The target is a PRELI/MSF1 domain-containing protein from Rhabditida.

Here is its sequence: MRIWSSEHIFDHEWETVAQAAFRKYPNPLNRSITGIDVVKQTLEAGKILTERIIQSHFSIPSWATKLTGFSGTQYSHEYTVIDPTRKEFSLTTRNLNGSSFLRVDEKLTYTPAHEDPNKTILKQDVIVTITLPAFADYCEKTFLSIYSQNANKGRQGVEWVIDHLKKEYEAISTKVSSEVHEMSEKVLRSFGTTSSSSPKPSTPPPPST

And here is our starting minibinder: MKRAFLIIYIETPYRLYEYDLIFFPEKYAGEVLEYYREKYRREDREYRRRYGGRRRVIIRLYRL

Here is the predicted structure of the unmutated complex.
């Protein structure tokens, strides 16, 4: 059994980072995730609780494949808690297949930086246990070395999604301003005329000019 | 100011994906919701045109 821990600071507020971290598809920088199935999602006490099954494919060194028979396709259970009131986003993940020789337990937590609410702290904790007749310690060290190198790619993936989200926010802000303007004008005109149609207010009113 | 969020799912014949989580001020919920409904109406038309397949987009609104 070996433990790896890391802390990273994003130069973005919690909501922005949480949105990016939640969006797992599409993400061209995280190609290992090949499928995501939502098993259960509930809203309890203002928290979003999500259980997912994640299908991943990893390029496995040939010596590891020969030792374990593992083809590179992994299924993981992910439990996600999003608490928007406390600005806390946590993910807990464990592998479902190959647990006879490999157990990986992972926890990620996203919270605002205490001294700067415009920054977000990611804490990552990983426990790896490899059960093999020989080389278990070497395999655990090798796994965590690769995991550590790939953690930086995962953080770069979050930054890429944040940049994409900023472009979406710009598009939403432009459309929302236009629709607010249109909605205000339409509401003013409605009060100036008799409105007998009750169920059809899907169109925003025009803005006042 | 009260906050709200959307969770967006994409359902295909094979899988249900979580796609998006969007935070915004509650007072703009109608506008934000309509923006994503229109966005996904356009994408669904493109998807059907290119692949001939079907998908369903599920949008849930939550108020804090």
């Amino acid at each position: 059994m070996r433990i790896w821990s890391s802390e990273h600071i994003f130069d973005h507020e919690w909501e922005t980072v949480a949105q990016a971290a939640f969006r797992k598809y599409p993400n061209p920088l995280n190609r290992s995730i090949t499928g995501i199935d939502v098993v259960k999602q509930t809203l309890e006490a203002g928290k979003i609780l999500t259980e997912r099954i994640i299908q991943s494919h990893f390029s496995i060194p040939s010596w590891a494949t020969k030792l374990t028979g593992f083809s590179g396709t992994q299924y993981s259970h992910e439990y996600t808690v999003i608490d928007p009131t406390r600005k806390e986003f946590s993910l807990t993940t464990r592998n479902l297949n190959g647990s006879s020789f490999l157990r990986v337990d992972e926890k990620l937590t996203y919270t605002p930086a205490h001294e700067d609410p415009n920054k977000t702290i990611l804490k990552q904790d990983v426990i790896v246990t490899i059960t093999l007749p020989a080389f278990a310690d070497y395999c655990e060290k090798t796994f965590l070395s690769i995991y550590s190198q790939n953690a930086n790619k995962g953080r770069q993936g979050v930054e890429w999604v944040i940049d994409h989200l900023k472009k979406e926010y710009e598009a939403i802000s432009t459309k929302v301003s236009s629709e607010v303007h249109e909605m205000s004008e339409k509401v003013l005109r409605s009060f100036g005329t008799t409105s007998s149609s009750s169920p059809k207010p899907s169109t925003p009113p025009p803005p006042s000019t | 100011m009260k906050r709200a969020f959307l969770i967006i799912y994409i359902e295909t014949p094979y899988r249900l994906y979580e796609y998006d989580l969007i935070f915004f001020p509650e007072k703009y919920a109608g506008e934000v919701l309509e923006y994503y409904r229109e966005k996904y109406r356009r994408e669904d038309r493109e998807y059907r045109r290119r692949y001939g397949g079907r998908r369903r987009v599920i949008i849930r609104l939550y108020r804090l």

Every structure and outcome that follows is a computed prediction, untested by experiment.

## Design 1

Within the binder, Tyr17His + Leu21Asp sharply decreases predicted affinity, so the starting design remains the template, our best so far. On the binder's second strand, Tyr17 only grazes the target, while Leu21 rests against target Gln19 and Phe22. The variant cannot be placed reliably, but we can suspect the cost of pressing a charged aspartate against an aromatic ring.

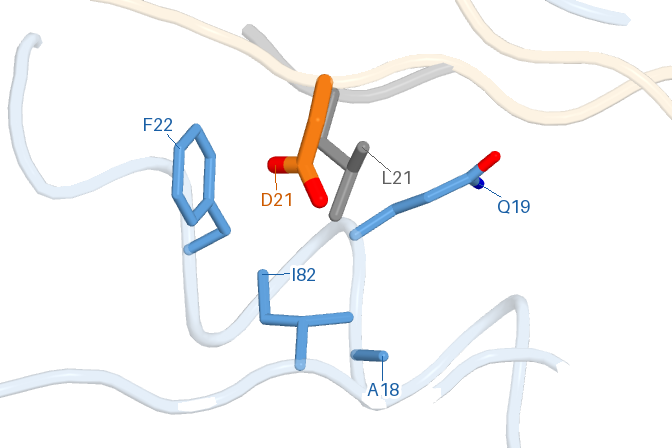
Leu21Asp overlaid on the template's pose near target Gln19 and Phe22, with the old side chain gray, the new orange and target residues blue. In every panel, a dashed line is a polar contact in that particular model; some don't hold up in repeat predictions, and the text doesn't count them.

## Design 2

Next we compare Leu21Ile + Phe23Tyr with the template, and the computed outcome is strongly negative for binding. Binder Phe23, also on the second strand, nestles among target Trp14, Glu15, Gln19 and Pro84. Both substitutions look mild, yet no dependable pose emerges. Perhaps the fit is too close for isoleucine's different branching, or for tyrosine's added hydroxyl.

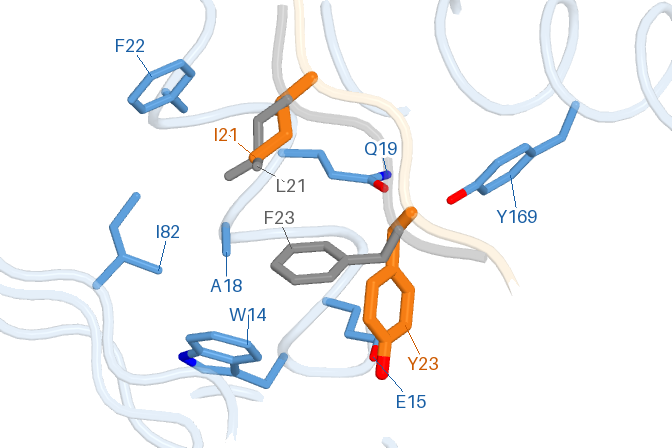
Leu21Ile + Phe23Tyr overlaid on the template's pose, with target Trp14, Gln19 and Phe22.

## Design 3

Relative to the template, Arg3Tyr + Leu21Gln is predicted to disfavor complex formation. Tyrosine cannot keep the salt bridge from binder Arg3, on the first strand, to target Glu15, and glutamine puts a polar amide where leucine met target Phe22. Either could hurt, and the new contacts are too uncertain to tell us.

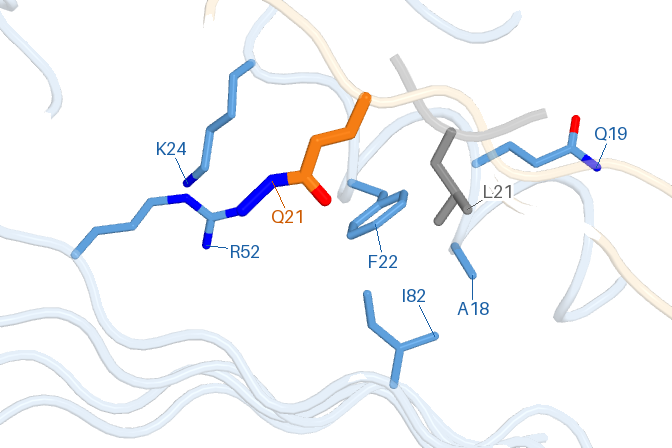
Leu21Gln, shown with target Gln19, Phe22 and Ile82.

## Design 4

Now consider Leu16Val + Tyr19Ile + Tyr62Phe: it weakens modelled affinity. In the template, Leu16 leans on target Val38, Tyr19 skims target Arg23, and Tyr62, on the third strand, meets target Leu43. The shorter valine might lose its reach, but without a trustworthy pose the cause stays open.

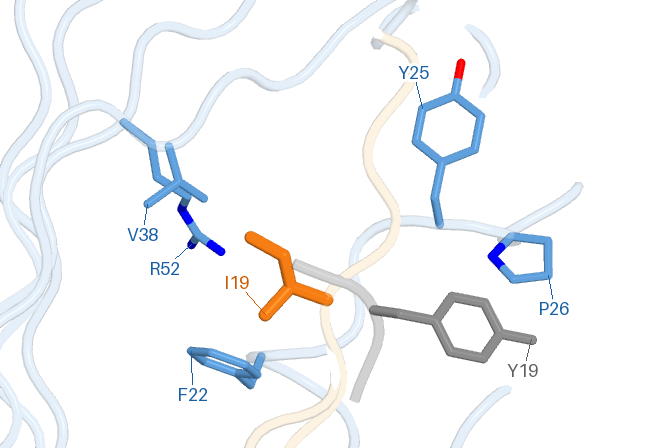
Tyr19Ile overlaid on the template's pose, near target Phe22, Tyr25 and Val38.

## Design 5

At the binder's tail, Tyr62Arg + Leu64Ile increases predicted affinity and becomes the template. Arg62 still lies against target Leu43, plausibly through its hydrocarbon stem, while Ile64 keeps target Pro84 and adds its loop neighbor Thr85. The binder also moves, giving up packing against target Gln19, Asp37 and Val176, so that broader loop contact is only a possible explanation.

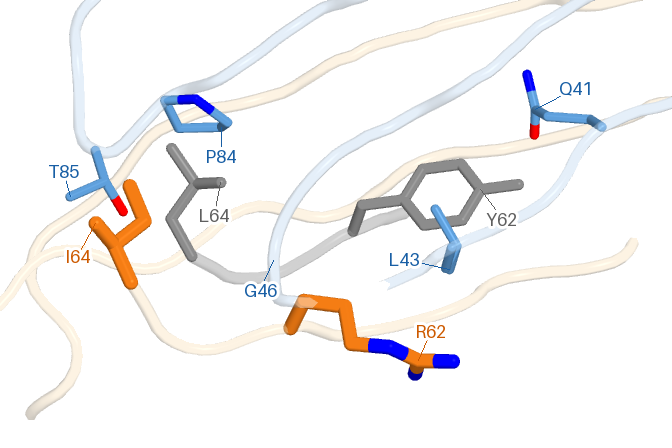
Tyr62Arg + Leu64Ile beside target Leu43, Pro84 and Thr85.

## Design 6

For Tyr9Glu, the computed outcome is essentially flat, and the template stays. Binder Tyr9, on the first strand, packs against and hydrogen-bonds to target Gln41, which glutamate hardly reaches. As the binder resettles, its Tyr19 takes over from Glu18 against target Phe22 and Val38, so gains may offset losses.

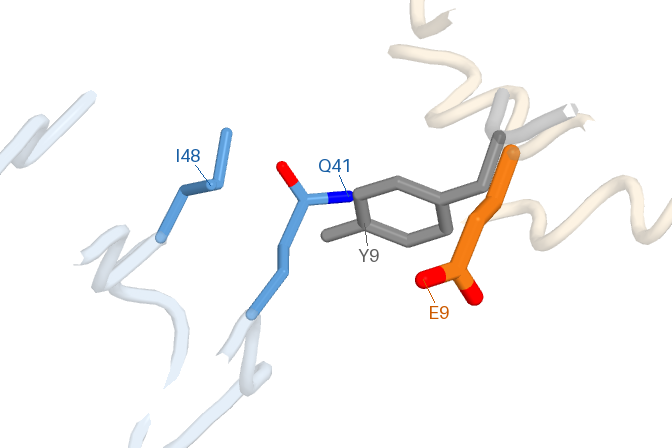
Tyr9Glu with target Gln41 and Ile48.

## Design 7

Against the template, Tyr17Ile + Tyr19Phe + Leu21Thr is expected to disfavor complex formation heavily, and it yields no credible pose. The binder's tyrosines at 17 and 19 contact the target's proline-rich tail, and Leu21 contacts target Phe22. Small, polar threonine may cover that ring poorly, though the other substitutions could share the blame.

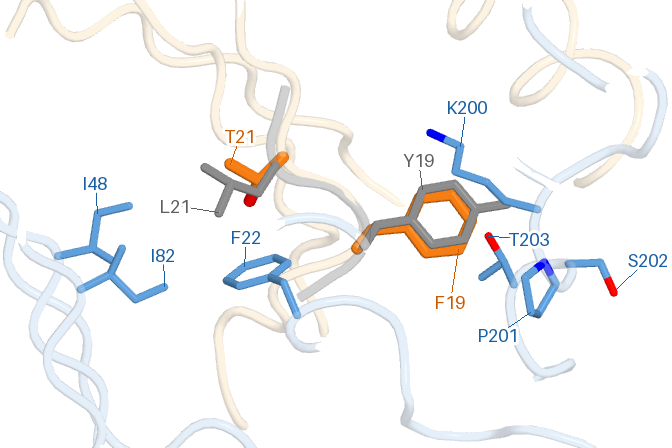
Tyr19Phe + Leu21Thr overlaid on the template's pose, with target Phe22, Lys200 and Pro201.

## Design 8

Take Glu18Tyr alone: it weakens predicted affinity. From the second strand, binder Glu18 forms a salt bridge with target Arg52, hydrogen-bonds to target Gln41 and Thr50, and lies against target Phe22 and Val38. The tyrosine finds no lasting partner as the binder repositions. New contacts elsewhere apparently fail to repay the loss of that network.

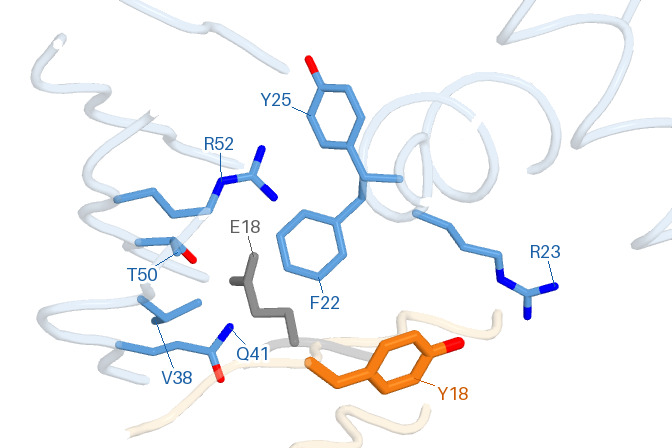
Glu18Tyr with target Phe22, Gln41, Thr50 and Arg52.

## Design 9

Within the binder's first strand, Ile7Leu increases predicted affinity, and we carry it forward. Leucine keeps target Phe22 and Ile48 but releases Leu43. Binder Phe5 picks up that residue, and binder Leu21 gains target Ile48 and Ile82. Moving a single methyl branch seems to let the whole hydrophobic cluster fit better.

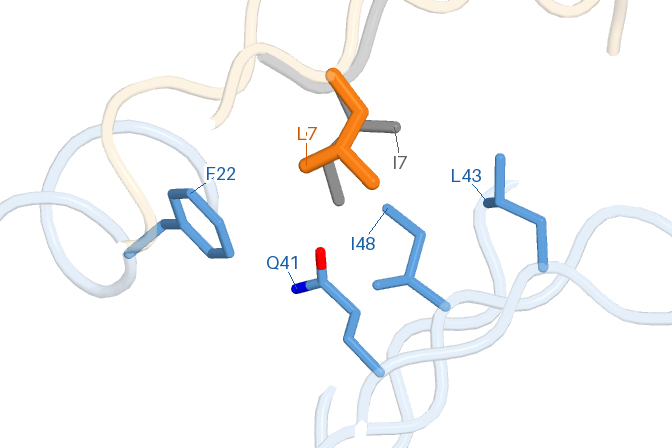
Ile7Leu among target Phe22, Leu43 and Ile48.

## Design 10

With Tyr9Glu + Tyr19Ala + Tyr28Glu, the computed outcome is positive for binding, giving us a new template. Binder Ala19 settles against target Phe22, which the tyrosine only brushed. Glu9 and the binder's loop residue Glu28 make just glancing contacts. The binder shifts, adding packing against target Asp37, Val38 and Gln41. Shedding bulk may allow a closer approach, but we cannot credit any one substitution.

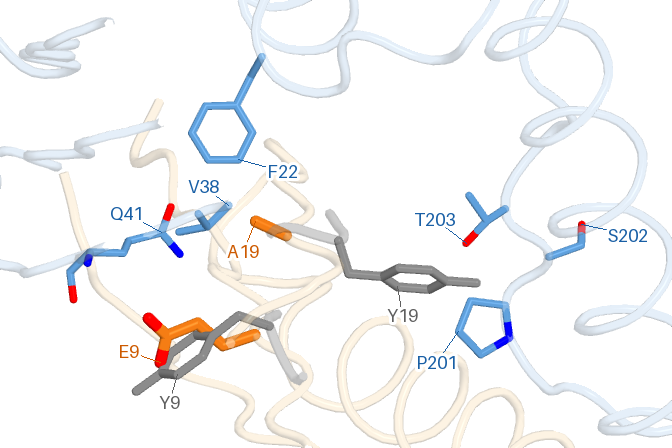
Tyr9Glu + Tyr19Ala with target Phe22, Val38 and Gln41.

## Design 11

Relative to this template, Phe5Ala + Arg62Val is predicted to disfavor the complex strongly. Binder Phe5 spans target Leu43, Ile48 and Pro84, and alanine holds none of them in the altered pose. Since binder Val62 still meets target Leu43, the likelier cause is the missing ring, which would leave a hydrophobic patch uncovered.

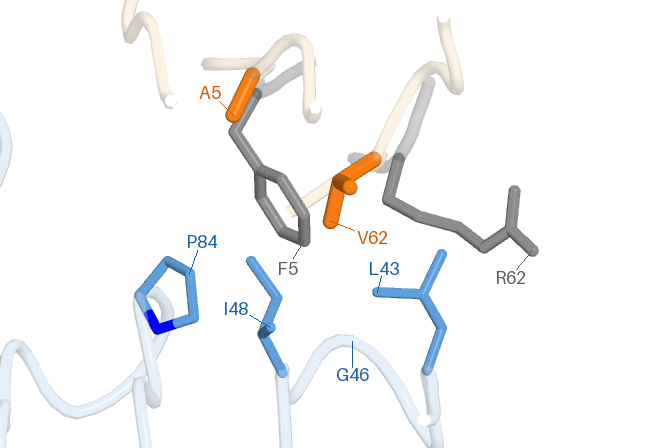
Phe5Ala + Arg62Val with target Leu43, Ile48 and Pro84.

## Design 12

Turn to Ile8Leu + Leu16Ile + Tyr36Met: it lowers modelled affinity. Binder positions 8 and 36 have only faint contacts to lose. Leu16, however, packs against target Val38 and shares a backbone hydrogen bond with it, and isoleucine keeps neither. Disturbing this strand-to-strand contact may explain the decline.

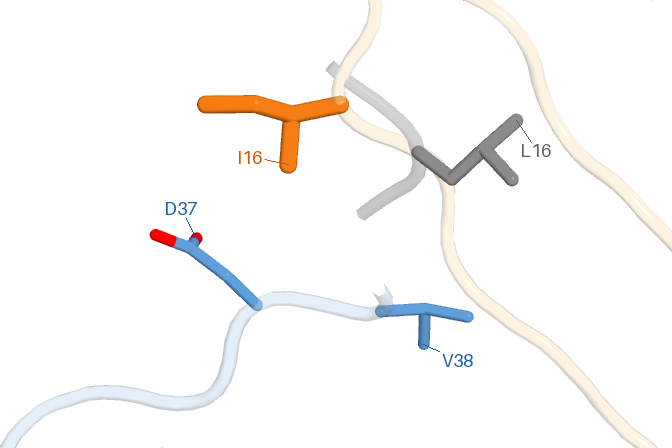
Leu16Ile beside target Asp37 and Val38.

## Design 13

In the binder, Tyr36His + Arg60Ser does not appreciably alter predicted affinity, so we keep the template. Histidine drops the helix residue's light contact with target Arg23 and Ile172, and serine, on the third strand, scarcely reaches target Leu43, where arginine packed. Those contacts appear dispensable here.

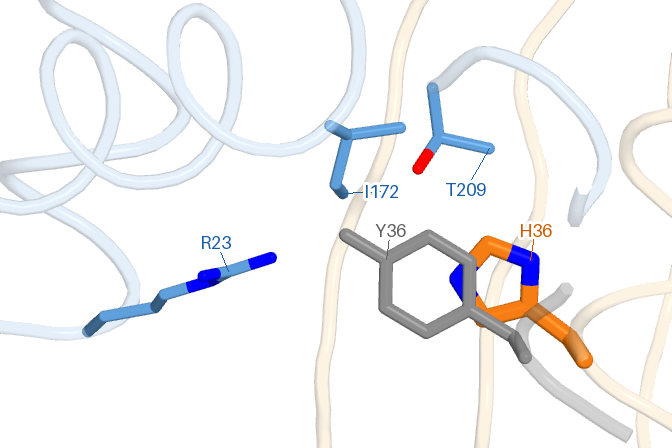
Tyr36His with target Arg23 and Ile172.

## Design 14

Comparing Leu16Arg + Glu18Tyr with the template, we get a computed gain in binding, and both substitutions go forward. Arg16 loosens the hold on target Val38, but Tyr18 packs among target Phe22, Gln41, Thr42, Ile48 and Thr50. Its backbone hydrogen-bonds to target Gln41, and its hydroxyl to the backbone of target Thr42 and Leu43.

Why the contrast with design 8? There, Glu18 had a polar network to lose, whereas here it has no stable contact. The intervening changes, or Arg16 itself, probably help the ring find its place.

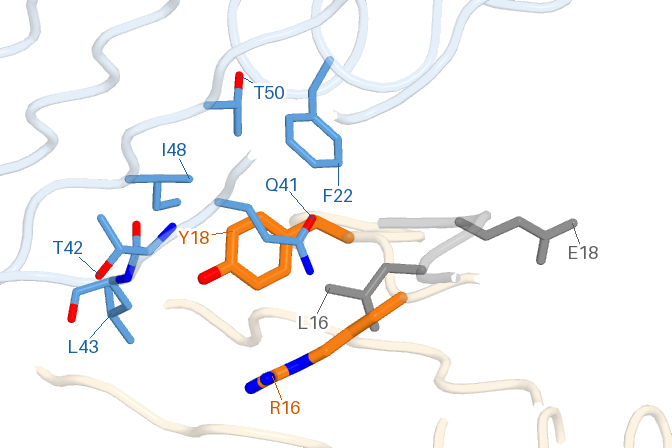
Leu16Arg + Glu18Tyr near target Phe22, Gln41, Thr42 and Leu43, with the previous binder overlaid on the new pose.

## Design 15

Set against the template, Arg3Glu + Leu21Ser is expected to disfavor binding severely, leaving no reliable pose. Binder Arg3 now pairs with target Glu13 and lies against Glu15, so reversing its charge invites repulsion. Serine, meanwhile, is probably too small and polar to replace leucine against target Phe22, Ile48 and Ile82.

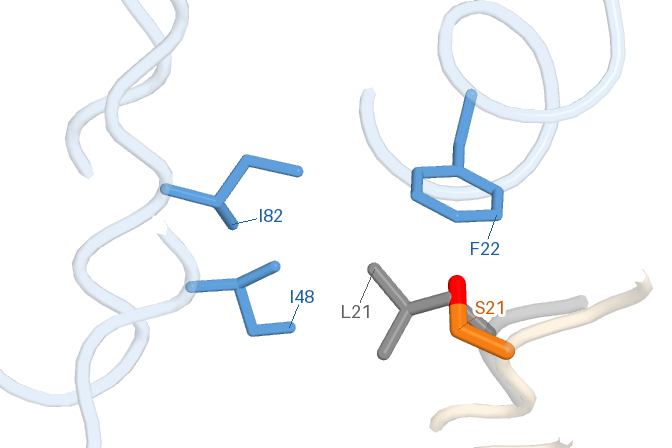
Leu21Ser overlaid on the template's pose, with target Phe22, Ile48 and Ile82.

## Design 16

As for Arg3Lys + Glu38Asp, it leaves predicted affinity about as is, and the template stands. Lysine preserves the salt bridge to target Glu13, and either acid on the binder's helix merely grazes target Lys175. Although some contacts slip elsewhere, positive charge seems to be what position 3 chiefly supplies.

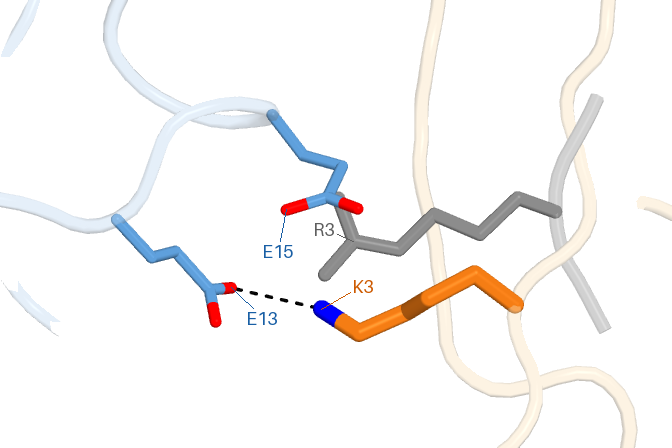
Arg3Lys beside target Glu13 and Glu15.

## Design 17

Within the binder's sheet, Ile10Val + Tyr17Trp decreases predicted affinity. Position 10 has no persistent target contact before or after, and position 17 stays marginal, so local contacts do not explain this. The effect may be indirect: the binder moves, losing hydrogen bonds from Glu9 to target Gln41 and from Tyr18 to target Thr42.

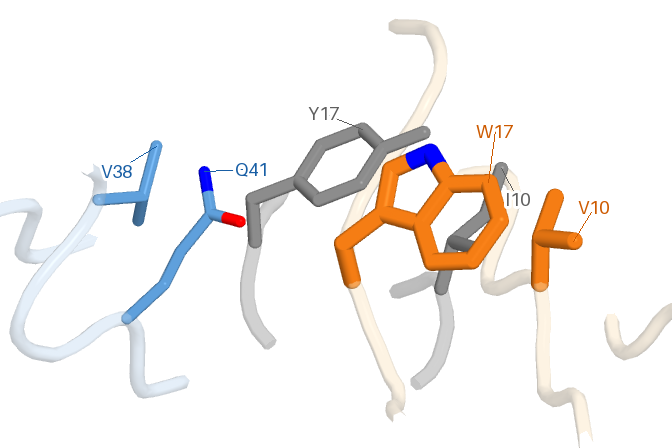
Ile10Val + Tyr17Trp with target Val38 and Gln41.

## Design 18

For Ile22Val + Tyr35Phe, the computed outcome is negative for binding. On the second strand, the shorter valine nearly loses target Gln19. On the helix, phenylalanine keeps tyrosine's packing against target Glu168 and Ile172. Elsewhere, binder Tyr18 stops packing against target Thr50, and binder Tyr36 against target Glu168, so several small losses may add up.

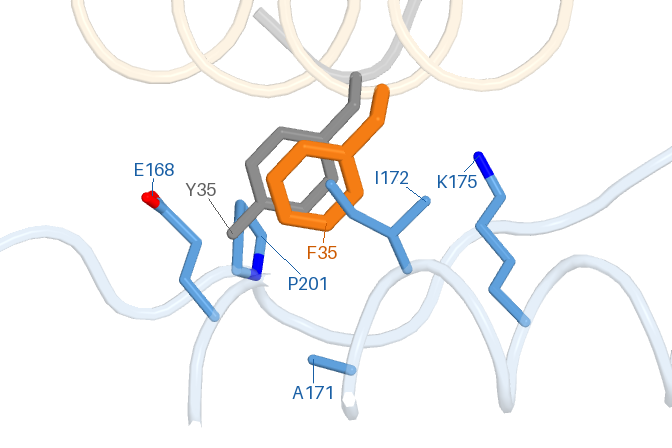
Tyr35Phe with target Glu168, Ile172 and Lys175.

## What this target wants

Our best is design 14, predicted to bind far better than the start. It carries Ile7Leu + Tyr9Glu + Leu16Arg + Glu18Tyr + Tyr19Ala + Tyr28Glu + Tyr62Arg + Leu64Ile.

Here is its sequence: MKRAFLLIEIETPYRRYYADLIFFPEKEAGEVLEYYREKYRREDREYRRRYGGRRRVIIRLRRI

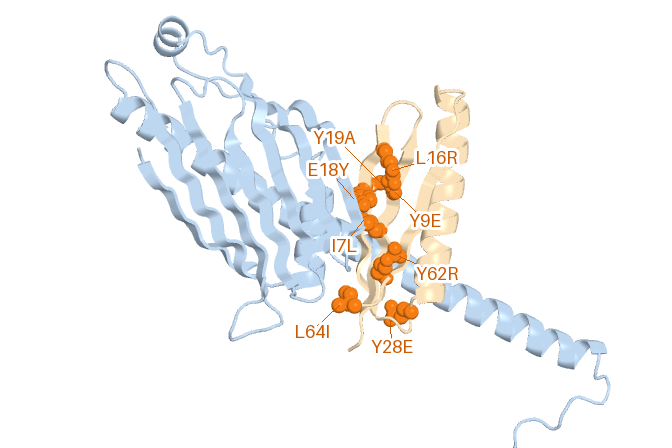
The final complex, with the target pale blue, the binder pale orange and side chains that differ from the start as orange spheres.

So what do the predictions favor? At the center, they favor closely fitted hydrophobic side chains. Binder Phe5, Leu7 and Leu21 cover target Phe22, Leu43, Ile48, Ile82 and Pro84, while binder Phe23 meets target Trp14. Binder Tyr18 adds both a ring and hydrogen bonds along target Gln41 to Leu43, provided its surroundings let it settle there.

Around that center, they favor a positive residue at binder position 3, facing target Glu13 and Glu15. The best design also keeps Asp20 paired with target Arg23, its helix tyrosines 35 and 36 against target Glu168, and Arg62 and Ile64 against target Leu43 and Pro84.

The predictions argue against shrinking Phe5, removing the positive charge at position 3 and, most consistently, replacing Leu21. Those substitutions always come with others, so the blame is inferred, but every design that gives up that leucine fares worse, even with isoleucine in its place.